# Shaping a minibinder against a PaaI family thioesterase

How does a small protein grip a surface that is partly backbone, partly grease and partly charge? This site on a PaaI family thioesterase from Pseudomonadota presents all three: a strand edge with hydrogen bonds to offer, a largely nonpolar helix beside it, and scattered acidic and basic side chains. Every structure and binding effect here is computed, and none has been measured.

Target sequence: MTITEVMNSEETLARWQTEEAAVRARLQTVPGVASPAQVEGRSGLQIFEAILAGELPLPPMVVTLGCVPVRIEPGRAVFQGRPGSRYYNPMGTVHGGWFATMLDTAMGCAVHSTLPPGKT

Starting binder, 67 residues: MDDERFKLTVSARFTQDGIRIEATVNKDDDFDADERRKVRVKMIDKLLERIEKSDGDEVFTFSAKIN

The binder's second strand pairs with target residues G75 to G81, while its first strand and its helix lean on the target's helices. Each variant is made from the best design so far, the incumbent, and compared with it. Substitutions are always in the binder, and the residues they contact are the target's.

## L8R, A23Q and R36K

Strand residues L8 and A23 both touch target M107, and A23 pairs with target A77. Helical R36 reaches target V111 and T120. Can you tell me if these substitutions compromise binding?

Yes, predicted binding suffers badly. The binder shifts, Q23 loses the backbone pairing, R8 only grazes the target and K36 lets go. Long polar side chains probably fit poorly around M107, though no single substitution can be blamed.

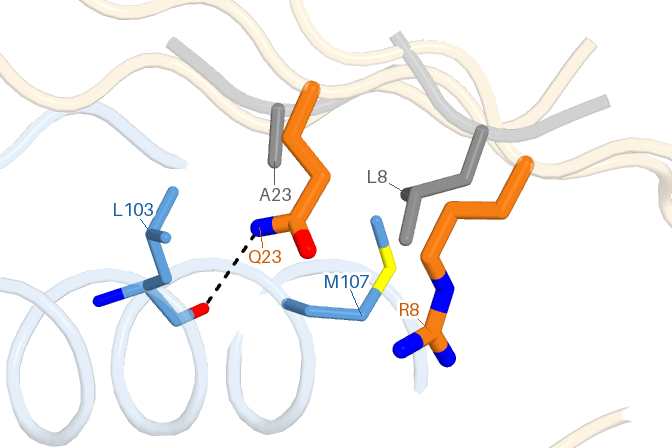
A23Q and L8R near target L103 and M107, with the old binder laid onto the new pose, old side chains gray, new ones orange and target residues blue. Each close-up shows one of several predicted models, with close polar atoms joined by dashes; the description keeps to bonds found in a majority of the models.

## F6L, D17E and R40Q

In the loops, F6 touches target V111 and D17 forms a salt bridge with target R82. Helical R40 forms another with target D104. Does this variant bind more strongly than the incumbent?

No, modelled binding weakens. Both bridges disappear, E17 turns to target L13, and L6 has no lasting contact. Any of these losses could contribute.

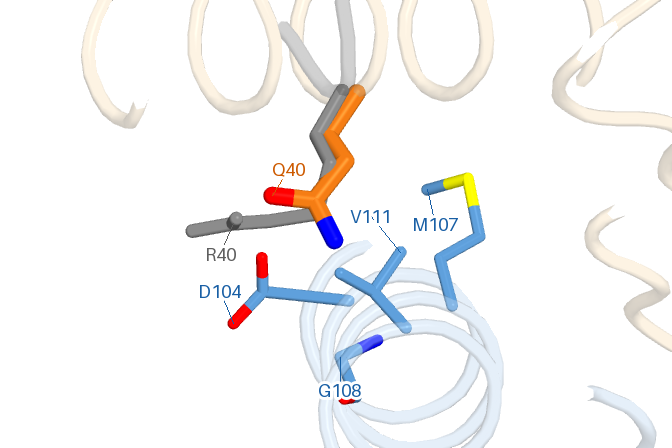
R40Q beside target D104, M107, G108 and V111.

## E22I and L47F

On the pairing strand, E22 bridges to target R76 and touches V78. Helical L47 rests on target L103. Do the substitutions favor binding or disfavor it?

Neither, the prediction suggests. I22 still lies against R76 and V78, and F47 adds target F99. Either the bridge matters little or the new packing offsets it.

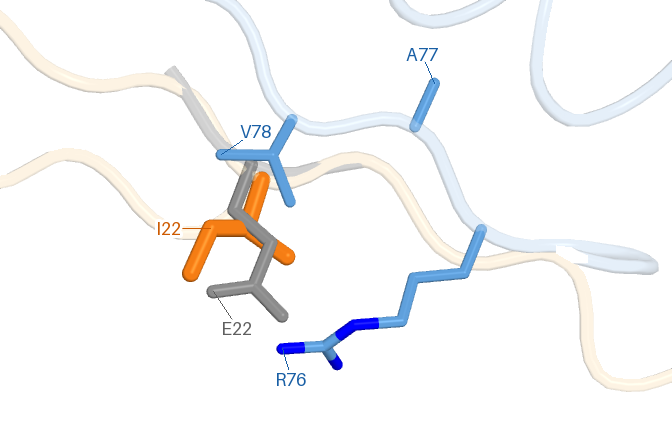
E22I beside target R76, A77 and V78.

## T15I and E52M

Consider T15I, on the first strand against target L13 and W16, and E52M, at a helix position with no lasting contact. Does the pair raise, lower or preserve binding?

It raises predicted binding, and this variant becomes the incumbent. I15 adds target S9 and T12, while M52 settles on target G96 and F99. Both plausibly bury more nonpolar surface, so the credit stays with the pair.

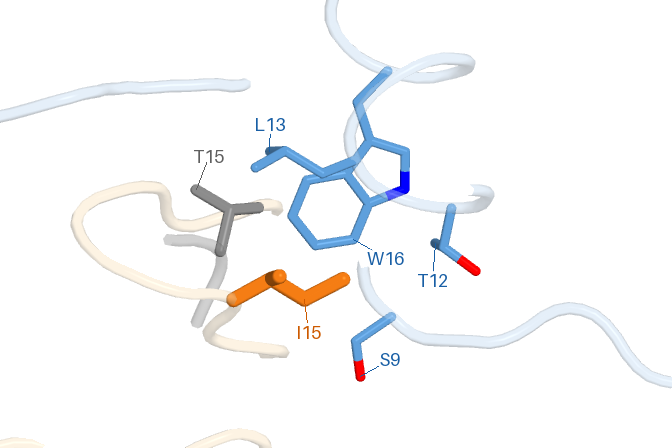
T15I among target S9, T12, L13 and W16.

## G18P, R20M and E22P

Along the pairing strand, G18 grazes target W16 and G81, R20 bridges to target E19, and E22 bridges to target R76. Would you say these substitutions compromise binding?

Yes, severely, in the model. The binder sits differently, and none of the three positions holds the target. Proline lacks an amide hydrogen and restricts the backbone, so two of them probably spoil the strand.

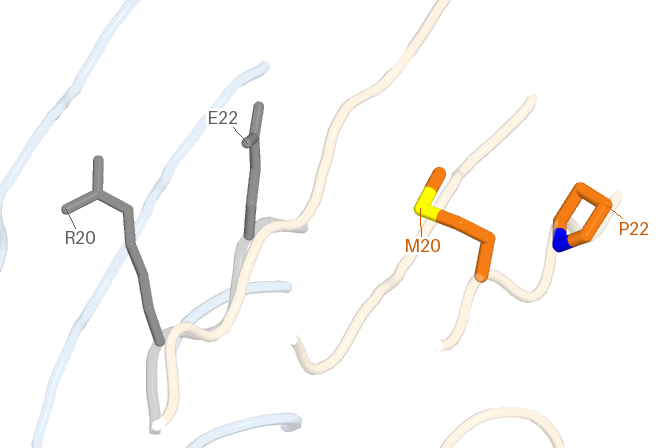
R20M and E22P, with the old binder laid onto the new pose and no target residue drawn.

## L8H, M43E and D57E

L8 and helical M43 both lie on target M107, while loop residue D57 hydrogen-bonds to target S9. Does stronger binding result from replacing them?

No, computed binding weakens. H8 keeps M107, but E43 and E57 disengage. A carboxylate is a poor partner for methionine, which may explain part of the loss.

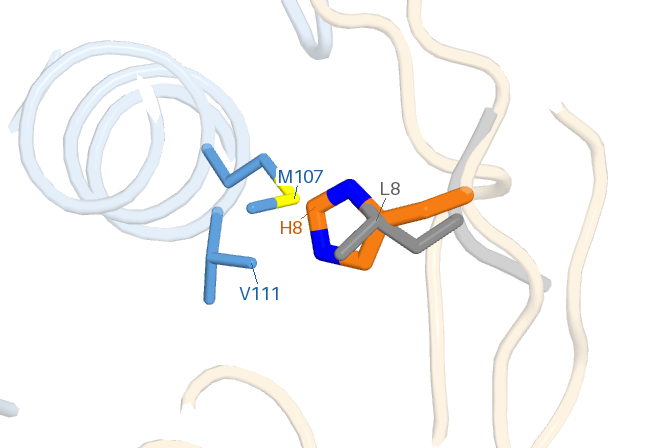
L8H near target M107 and V111.

## E22A and D28P

E22 has its bridge to target R76, and loop residue D28 brushes target V111, T114 and L115. Is binding favored or disfavored by this pair?

Neither, as far as the model can tell. P28 rests on T114, and A22 hardly reaches its neighbors. Again the bridge looks dispensable.

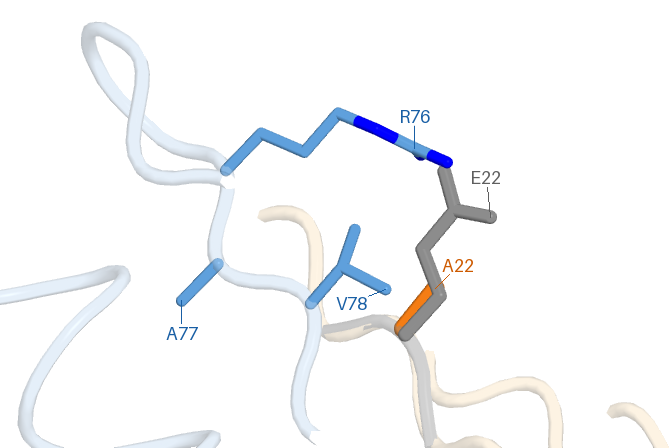
E22A beside target R76, A77 and V78.

## D17S and L48E

Take D17, bridged to target R82, and helical L48, lying on target F99 and A100. Do these substitutions raise, lower or preserve binding?

They lower predicted binding. S17 loses the bridge, and E48 touches only target G96. The missing charge pair, the new charge beside a nonpolar patch, or both may be responsible.

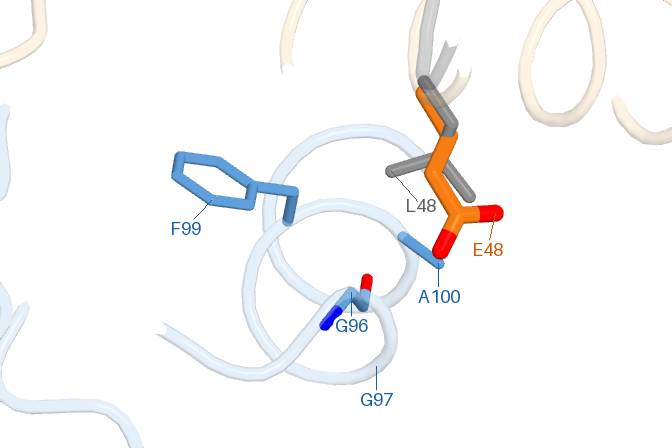
L48E near target G96, G97, F99 and A100.

## G18M and L48T

G18 only skims target W16 and G81, while L48 covers target F99 and A100. Can you tell if this pair compromises binding?

No loss is apparent: modelled binding is about the same. M18 reaches target L13, W16 and Q80, while T48 touches just target G96. A neutral residue may be acceptable at 48, or M18 may compensate.

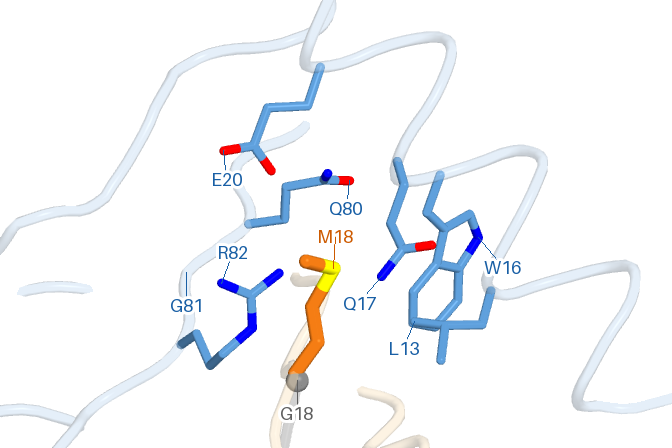
G18M with target residues including L13, W16 and Q80.

## I19M and V25D

Near opposite ends of the pairing strand, I19 nestles against target W98, F99 and M102, and V25 against target A110 and V111. Does this variant outdo the incumbent?

No, binding is predicted to weaken. The backbone hydrogen bonds at both positions survive, but M19 loses M102 and D25 sets a charge against nonpolar side chains. Stripping water from that carboxylate is probably costly.

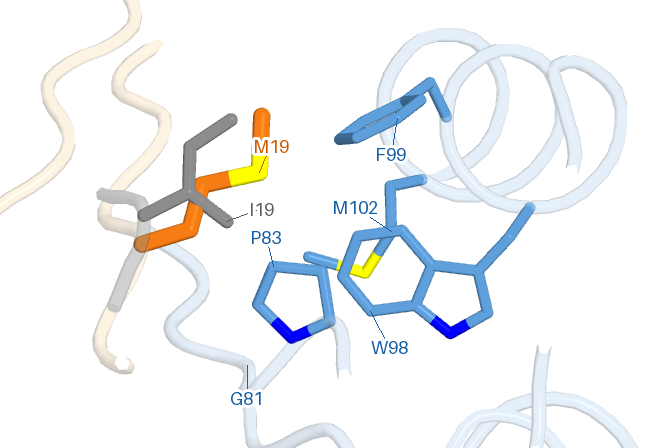
I19M among target G81, P83, W98, F99 and M102.

## I15Q and A23I

I15 spans target S9, T12, L13 and W16, and little A23 fits against target A106 and M107. Do the substitutions favor binding or disfavor it?

They disfavor it in the prediction. Yet Q15 adds a hydrogen bond to S9 and I23 adds target A110, so their contacts alone do not explain the result. Binder E22 and T24 stop packing against target R76, perhaps because extra bulk at 23 nudges the strand.

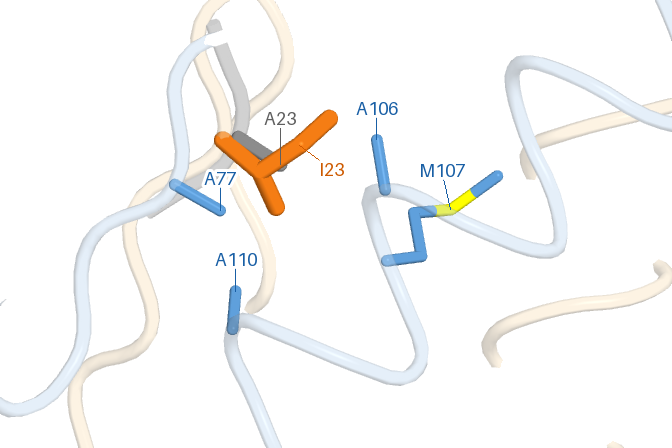
A23I among target A77, A106, M107 and A110.

## R20Y and I21L

Consider R20, which lies across target W16, V78 and Q80 and bridges to E19, and its neighbor I21, against target M102 and L103. Is binding raised, lowered or preserved?

Computed binding is roughly preserved. Y20 keeps the packing and hydrogen-bonds to E19, while L21 keeps its contacts and adds target A106. Each seems to do its predecessor's job.

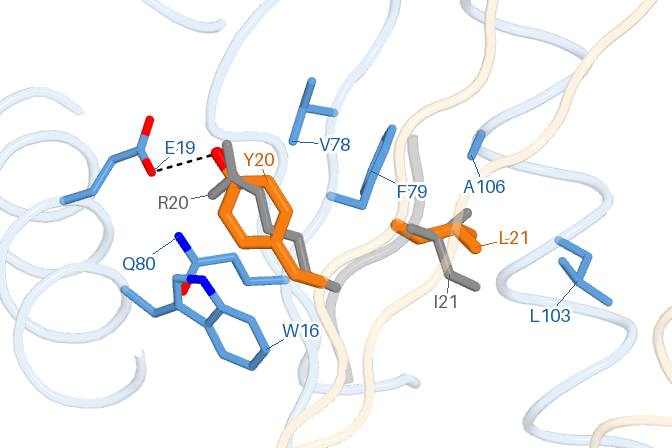
R20Y and I21L with target W16, E19, V78, F79, Q80, L103 and A106.

## R13K, V25I and R40K

First-strand R13 touches target W16, V25 touches target A110 and V111, and R40 bridges to target D104. Do these substitutions compromise binding?

No, predicted binding stays essentially intact. All those contacts persist, as suits changes that conserve charge and nonpolar character.

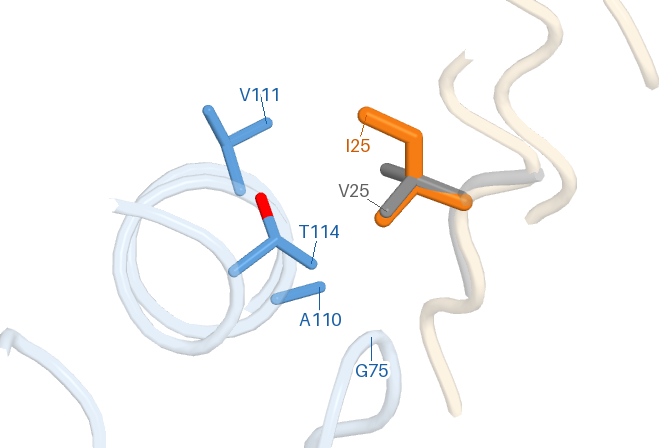
V25I near target G75, A110, V111 and T114.

## E22R and L48D

E22 pairs its charge with target R76, and L48 lies on target F99 and A100. Does this variant bring stronger binding?

No, modelled binding weakens sharply. R22 puts positive charge next to R76, and D48 loses hold of the target. Since variants that merely remove the bridge are tolerated, repulsion at 22, an acid at 48, or both are likelier causes.

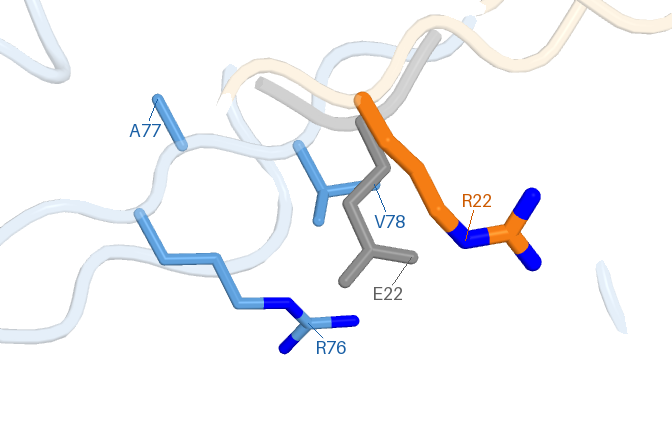
E22R beside target R76, A77 and V78.

## R20L and E22W

R20 and E22 hold salt bridges to target E19 and R76, respectively. Does replacing both favor binding or disfavor it?

Neither, it seems from the prediction. Both bridges go, but L20 still covers target W16, V78 and Q80, and W22 leans on V78. Packing appears sufficient on this face of the strand.

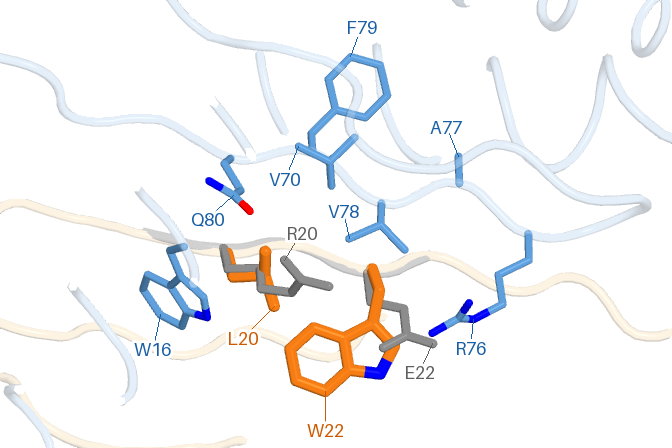
R20L and E22W with target residues including W16, R76, V78 and Q80.

## A33L and R36M

On the binder's helix, A33 grazes target T120, while R36 hydrogen-bonds to that residue's backbone and touches target V111. Do these substitutions raise, lower or preserve binding?

They leave computed binding about level. M36 keeps V111 without the hydrogen bond, and L33 brushes target V111 and L115. That bond is probably not essential.

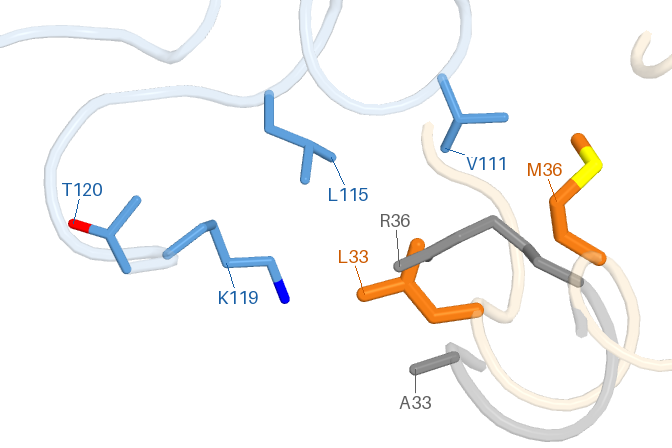
R36M and A33L near target V111, L115, K119 and T120.

## R13K, K27P and M43I

R13 lies on target W16, loop residue K27 has no lasting contact, and M43 touches target M107. Can you tell me if this trio compromises binding?

It doesn't; it strengthens predicted binding and gives the new incumbent. K13 and I43 keep the same partners and P27 only skims target T114, so the contacts offer little explanation. Proline may stiffen the loop, or isoleucine may fit more snugly, but neither is tested alone.

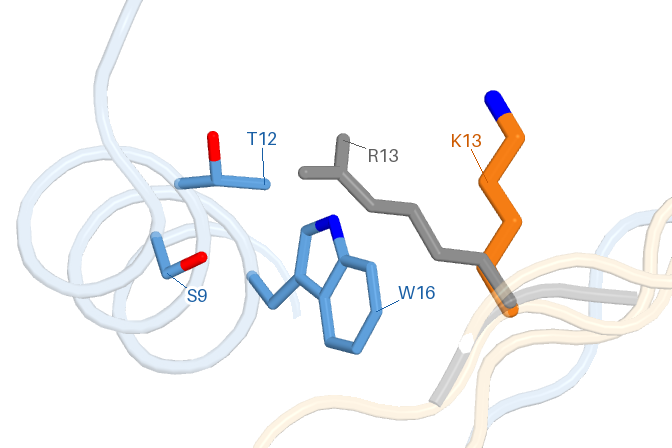
R13K near target S9, T12 and W16.

## R40K and I43V

R40 bridges to target D104, and both it and I43 touch target M107. Do shorter side chains bring stronger binding?

No, modelled binding roughly matches the incumbent's. K40 keeps the bridge and both residues keep M107, suggesting that chemical character matters more here than exact length.

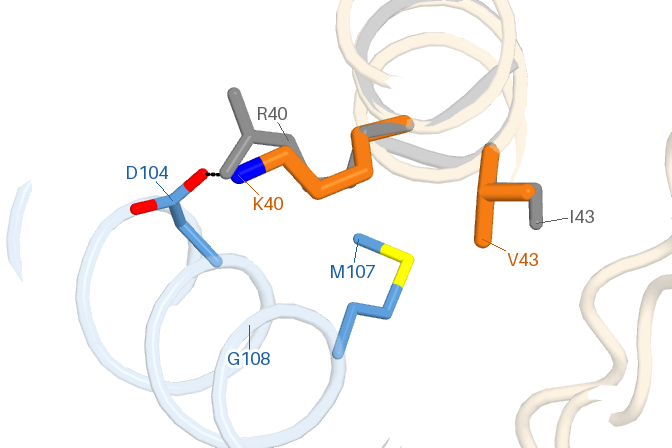
R40K and I43V beside target D104, M107 and G108.

## L47P and L48P

Within the binder's helix, L47 touches target L103 and L48 now touches target G96. Do these substitutions favor binding or disfavor it?

They strongly disfavor it in the model. Neither proline holds the target, and binder I19 and I21 lose target M102 and L103, respectively. Consecutive prolines probably break the helix and disturb the neighboring strand.

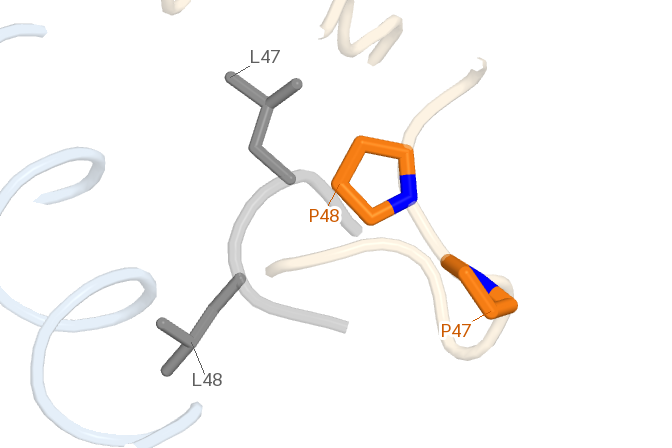
L48P and L47P, with the old binder laid onto the new pose and no target residue drawn.

## What this target asks of a binder

The best design by predicted binding carries T15I and E52M together with R13K, K27P and M43I. It improves on the start, and its interface is modelled with confidence.

Final sequence: MDDERFKLTVSAKFIQDGIRIEATVNPDDDFDADERRKVRVKIIDKLLERIMKSDGDEVFTFSAKIN

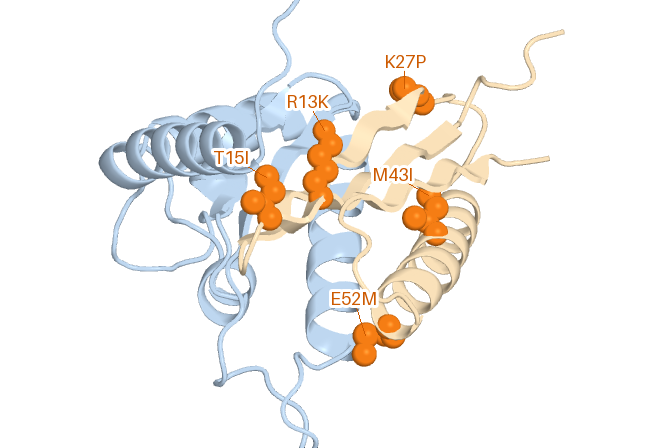
The final complex, with the target pale blue, the binder pale orange and side chains that differ from the start as orange spheres.

Because substitutions come in groups, the lessons for single positions are inferences. The predictions favor an unbroken strand in which binder residues 19, 21, 23 and 25 pair with the backbone of target G81, F79, A77 and G75. Branched nonpolar side chains suit 19, 21 and 25, and small alanine suits 23.

They also favor nonpolar cover for the target's helices: binder 8, 43 and 44 around target M107, binder 47, 51 and 52 over target L103 and F99, and isoleucine at 15 against target L13 and W16. A positive residue at 40, facing target D104, and aspartate at 17, near target R82, look worth keeping, whereas 20 and 22 can give up their salt bridges.

The predictions argue against proline within the pairing strand or the helix, acids at 25, 43 or 48, polar replacements at 8, bulk at 23, and a positive charge facing target R76.